The target is the putative thiosulfate sulfurtransferase GlpE from Helicobacter, possibly a single domain of it. The site lies across several strands and the neighbouring loops and helices, mixing hydrophobic and charged side chains.

Target sequence: MIDIREEEDYKNFHITDAIHLQDIAKISHIAKENPDKKILLYCYHGNTANSYTQELVRWGFENIYFLQENYEEFESLGIPLSFQK

The binder is a 122-residue nanobody, with this starting sequence: QVQLVESGGGSAQPGGSLRLSCAVSGSRFVIFSMGWFRQAPGKQRELVARIELNTGSTNYADSVKGRFTISRDNGWNTVYLQSNSLKPEDSAVYYCNVDLFLLISGRDEDYWGQGTQVTVSS

Every structure and binding effect described here is predicted by computation, not measured. Numbering is sequential along each chain, not by an antibody scheme, and residues belong to the binder unless assigned to the target. Each candidate is built from and compared with the parent sequence, the best design so far.

## Candidate 1: position 28

Histidine goes in place of Arg28, a CDR1 residue that forms a salt bridge with target Glu69 and touches target Leu77. Predicted affinity is essentially unchanged, and the parent sequence stays. Histidine keeps both partners but hydrogen-bonds to the glutamate, suggesting that a full positive charge is unnecessary.

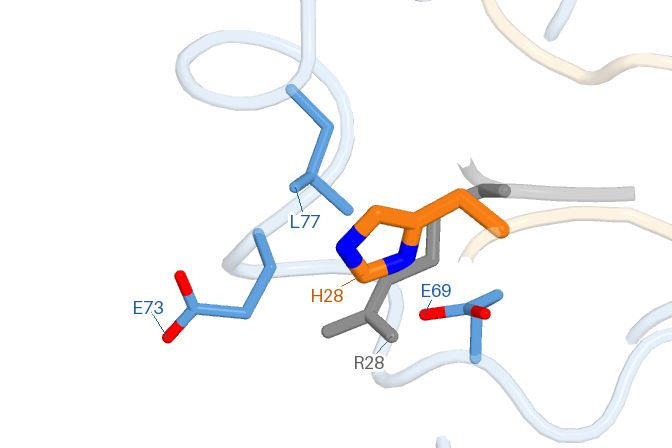
Histidine (orange) in place of Arg28 (gray), with target Glu69, Glu73 and Leu77 in blue. Throughout, dashed lines are the polar contacts of just the one model drawn; some don't hold up in repeat predictions, and the text doesn't count them.

## Candidate 2: position 31

The swap is leucine in place of Ile31, which only grazes target Tyr65 from CDR1. Predicted affinity holds steady, and the swap is not kept. Leucine makes equally little contact, so its shape probably matters little.

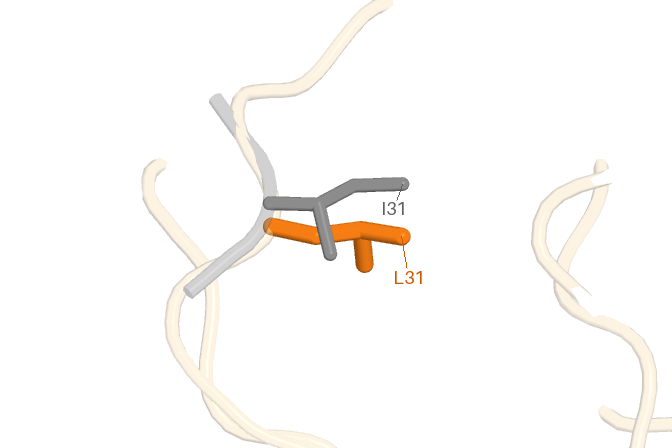
Leucine in place of Ile31, with no target residue close enough to draw.

## Candidate 3: positions 31 and 54

Methionine goes in place of both Ile31 and Asn54. The isoleucine brushes target Tyr65, while the asparagine, in CDR2, rests on that tyrosine and hydrogen-bonds to the backbone of target Glu62 and Ile64. Predicted affinity rises, and this becomes the parent sequence.

Met31 remains peripheral. Met54 trades the hydrogen bonds for packing against target Thr53, Tyr65 and Phe66, and Glu52 gains a hydrogen bond to target Tyr65. A flexible nonpolar chain plausibly suits this aromatic patch, although the paired swaps cannot be separated here.

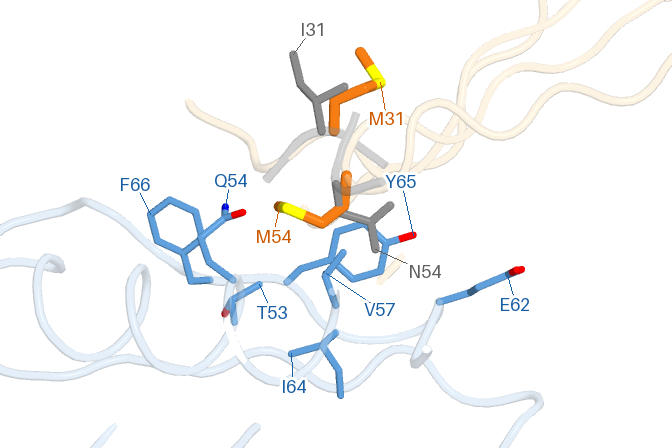
Methionine in place of Asn54 and Ile31, with target Thr53, Glu62, Ile64, Tyr65 and Phe66.

## Candidate 4: position 54

Glycine in place of Met54 removes the side chain lying against target Thr53, Tyr65 and Phe66. This candidate is expected to be a weaker binder and is dropped. Glycine hardly reaches the target, and Glu52 loses its hydrogen bond. A new backbone hydrogen bond from Phe32 to target Tyr65 apparently cannot make up for these losses.

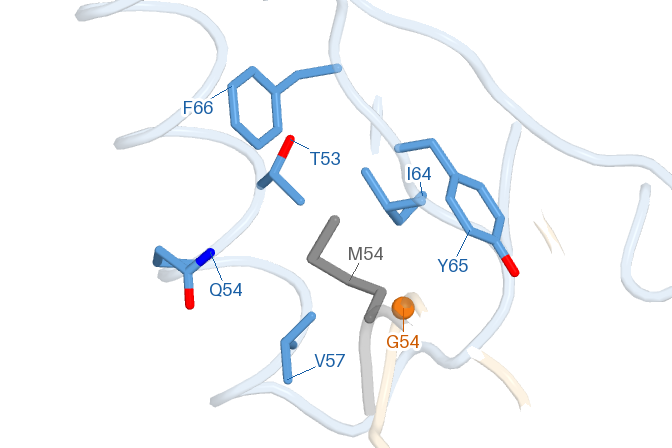
Glycine in place of Met54, near target Thr53, Val57, Tyr65 and Phe66.

## Candidate 5: positions 52 and 99

Aspartate goes in place of Glu52, which hydrogen-bonds to target Tyr65, and lysine in place of CDR3's Asp99, which pairs with target Lys38. Predicted affinity falls sharply, so neither is kept. No reliable complex emerges. The shorter acid may miss the tyrosine, and the lysine may repel target Lys38, but either or both could be responsible.

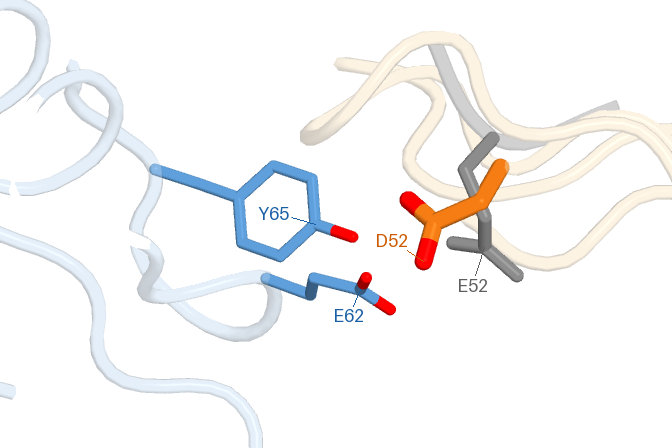
Aspartate in place of Glu52, laid onto the parent sequence's pose, with target Glu62 and Tyr65.

## Candidate 6: position 101

In CDR3, isoleucine goes in place of Phe101, which sits against target Met1 and Leu40. The swap is expected to reduce affinity greatly and is discarded. The binding arrangement becomes uncertain, but a smaller, branched side chain plausibly cannot cover this hydrophobic surface as the ring does.

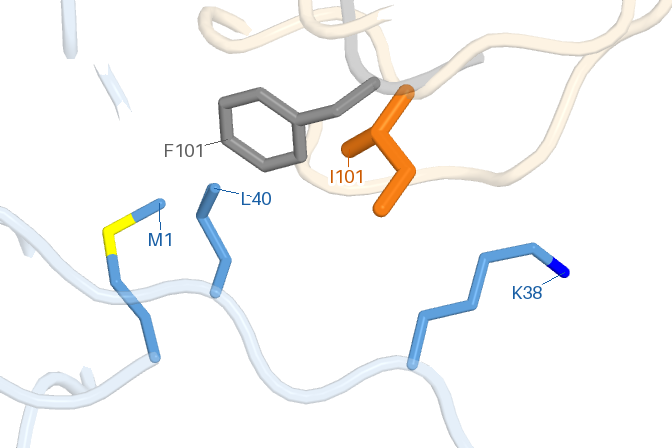
Isoleucine in place of Phe101, with target Met1, Lys38 and Leu40.

## Candidate 7: position 103

Isoleucine in place of Leu103 alters a CDR3 residue touching target Leu67, Glu69 and Ile79. Predicted affinity is lower, and leucine stays. Ile103 loses target Ile79, which Phe101 picks up. Branching closer to the backbone seems to shorten the useful reach, even at identical size.

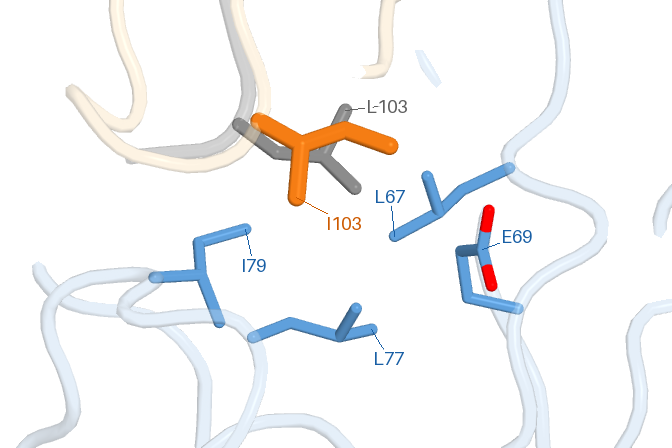
Isoleucine in place of Leu103, with target Leu67, Glu69, Leu77 and Ile79.

## Candidate 8: positions 28 and 54

This candidate has histidine in place of Arg28, the partner of target Glu69, and leucine in place of Met54, which contacts target Thr53, Tyr65 and Phe66. Predicted affinity falls, and the parent sequence stands.

His28 hydrogen-bonds to target Glu69 and touches target Leu77. Leu54 gains target Val57 but loses target Phe66, while Leu103 loses target Leu67. Since histidine alone was neutral earlier, leucine is the likelier cause, perhaps fitting less well than unbranched methionine.

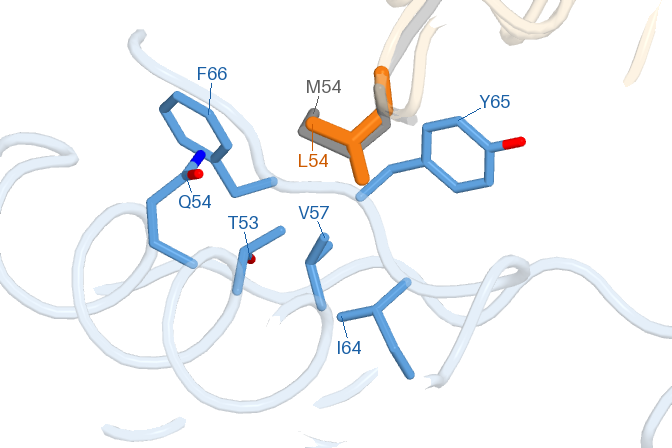
Leucine in place of Met54, with target Thr53, Val57, Tyr65 and Phe66.

## Candidate 9: positions 28 and 103

Lysine goes in place of Arg28, which pairs with target Glu69, and isoleucine in place of Leu103, which touches target Leu67, Glu69 and Ile79. The expected result is a weaker binder, so both are dropped. Lys28 preserves the salt bridge and adds target Leu77, while Ile103 again loses target Ile79. The isoleucine, unfavorable alone, could account for the decline.

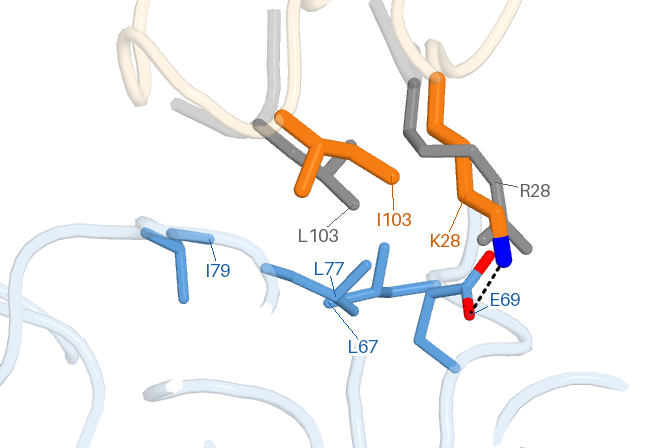
Isoleucine in place of Leu103 and lysine in place of Arg28, with target Leu67, Glu69, Leu77 and Ile79.

## Candidate 10: position 28

Serine in place of Arg28 takes away the salt bridge to target Glu69. Predicted affinity is higher, making this the new parent sequence.

Ser28 touches target Ile79, and the interface shifts. Val30 moves from target Leu40 to target Tyr65, framework Trp76 meets target Gln54, and Asp108 pairs with target Lys38. Phe101 loses target Met1, and Leu103 loses target Glu69. A small residue may let the nanobody settle better, outweighing the lost charge pair.

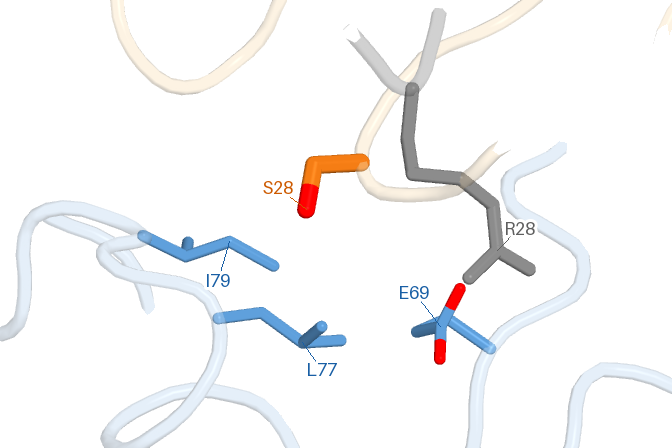
Serine in place of Arg28, with target Glu69, Leu77 and Ile79.

## Candidate 11: position 106

Tryptophan goes in place of Gly106, a CDR3 residue with no lasting target contact. The swap is expected to reduce affinity and is not retained. The ring reaches target Met1, Ile15, Ile79 and Pro80, but Ser28 loses target Ile79, and Val30 loses target Phe66 and Leu67. The added bulk seems to gain its contacts at CDR1's expense.

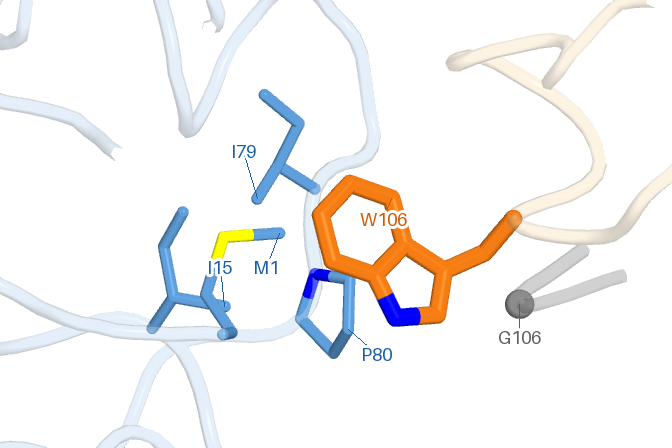
Tryptophan in place of Gly106, with target Met1, Ile15, Ile79 and Pro80.

## Candidate 12: position 31

Isoleucine returns in place of Met31, which scarcely touches target Tyr65. Predicted affinity is about the same, and methionine stays. Ile31 is just as peripheral, though Val30 regains target Leu40. This points to Met54 as the source of candidate 3's gain.

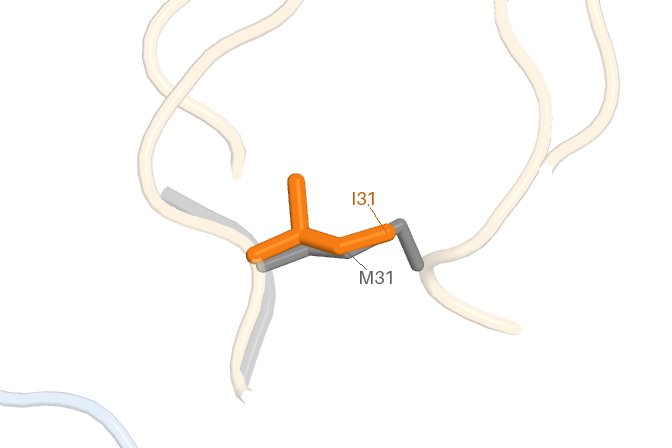
Isoleucine in place of Met31, with no target residue near enough to show.

## Candidate 13: position 55

In CDR2, asparagine goes in place of Thr55, which rests against target Glu62. This is expected to be a much weaker binder, and threonine stays. Asn55 only skims target Val57 and Glu62. Ser28, Met54 and Trp76 also lose contact with target Ile79, Thr53 and Gln54, respectively, so threonine's compact branch may help seat the wider interface.

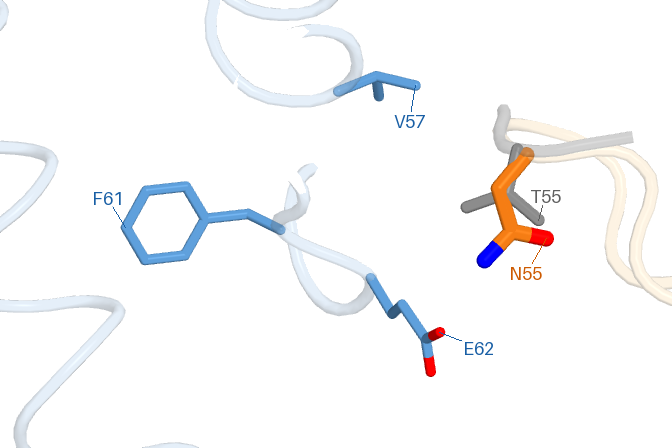
Asparagine in place of Thr55, with target Val57, Phe61 and Glu62.

## Candidate 14: positions 54 and 103

Glycine goes in place of Met54, which contacts target Thr53, Tyr65 and Phe66, and phenylalanine in place of Leu103, which contacts target Leu67 and Ile79. Predicted affinity is far lower, and both are rejected. No dependable pose is found. Glycine was already unfavorable alone; the ring may add crowding, but its share is unknown.

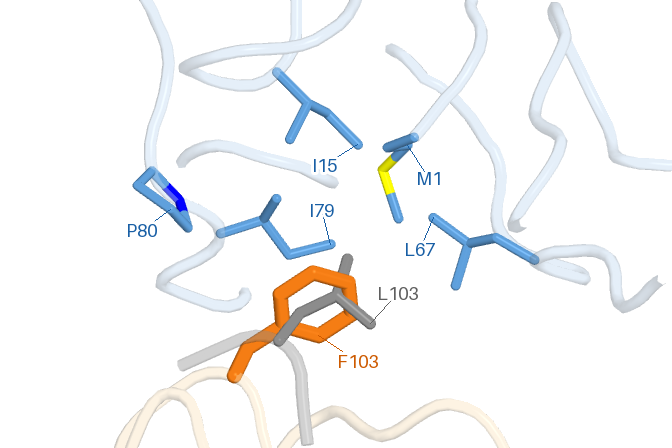
Phenylalanine in place of Leu103, with target Met1, Ile15, Leu67, Ile79 and Pro80.

## Candidate 15: position 27

Histidine goes in place of Ser27, a CDR1 residue touching target Leu77. The swap is expected to enhance affinity and joins the parent sequence. His27 touches the same leucine, so the contacts do not explain the gain, though a ring might cover it more fully.

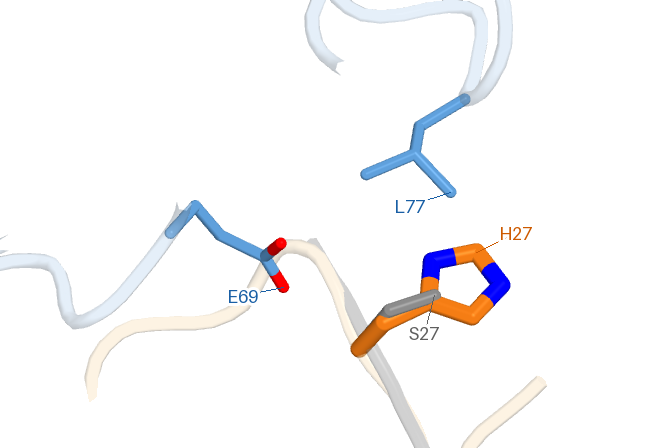
Histidine in place of Ser27, with target Glu69 and Leu77.

## Candidate 16: positions 28 and 54

Arginine goes in place of Ser28, which touches target Ile79 and makes a backbone hydrogen bond with target Glu69. Asparagine goes in place of Met54, which lies against target Thr53, Tyr65 and Phe66. Predicted affinity drops steeply, and the parent sequence is retained.

The original salt bridge and backbone hydrogen bonds return, but His27 loses target Leu77, and Val30 loses target Tyr65 and Phe66. Together, these polar contacts appear to be worth less than the packing they displace.

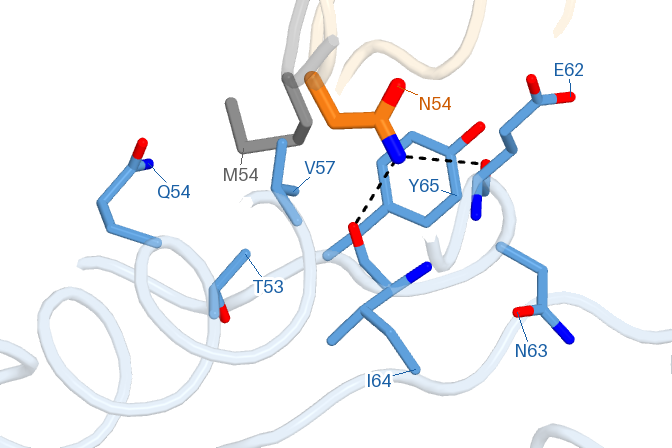
Asparagine in place of Met54, with target Thr53, Glu62, Ile64 and Tyr65.

## Candidate 17: position 30

Leucine goes in place of Val30, which nestles against target Tyr65, Phe66 and Leu67 from CDR1. Predicted affinity is much lower, and valine stays. The complex cannot be placed with confidence; perhaps the space is too snug for an extra carbon.

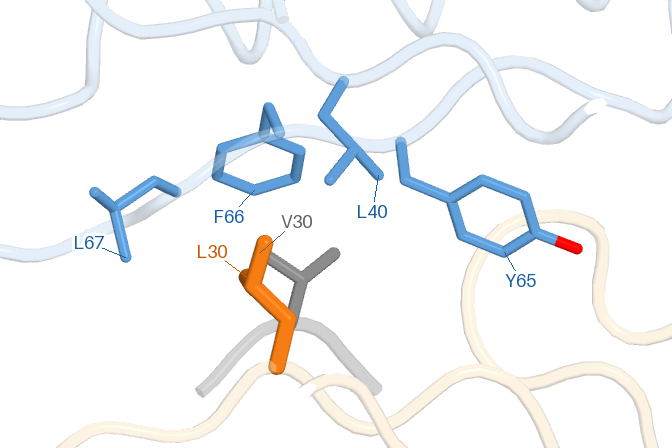
Leucine in place of Val30, with target Leu40, Tyr65, Phe66 and Leu67.

## What this target wants

The best design is candidate 15, carrying His27, Ser28, Met31 and Met54. Its modelled interface is confident, and its predicted affinity is far higher than the starting sequence's.

Final sequence: QVQLVESGGGSAQPGGSLRLSCAVSGHSFVMFSMGWFRQAPGKQRELVARIELMTGSTNYADSVKGRFTISRDNGWNTVYLQSNSLKPEDSAVYYCNVDLFLLISGRDEDYWGQGTQVTVSS

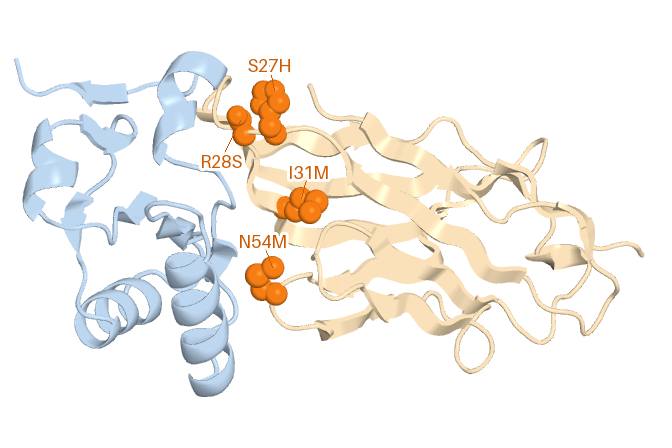
The final complex, with the target pale blue, the binder pale orange and side chains that differ from the start as orange spheres.

The predictions favor closely fitted packing around target Tyr65, Phe66 and Leu67, with compact valine at binder position 30 and flexible methionine at 54. They favor an aromatic ring at 101 against target Leu40, leucine at 103 reaching target Ile79, and threonine at 55 beside target Glu62. Near target Leu77 and Ile79, they prefer histidine at 27 and small serine at 28. Position 31 tolerates each hydrophobic residue tried.

Phe32, Glu52, Trp76 and Asp108 also contact the target, but none is tested alone. The predictions argue against extra bulk at 30 or 106, glycine at 54, asparagine at 55, isoleucine at 101 or 103, and aspartate at 52 combined with lysine at 99. They also discourage gaining a salt bridge or new contacts at the cost of the central packing.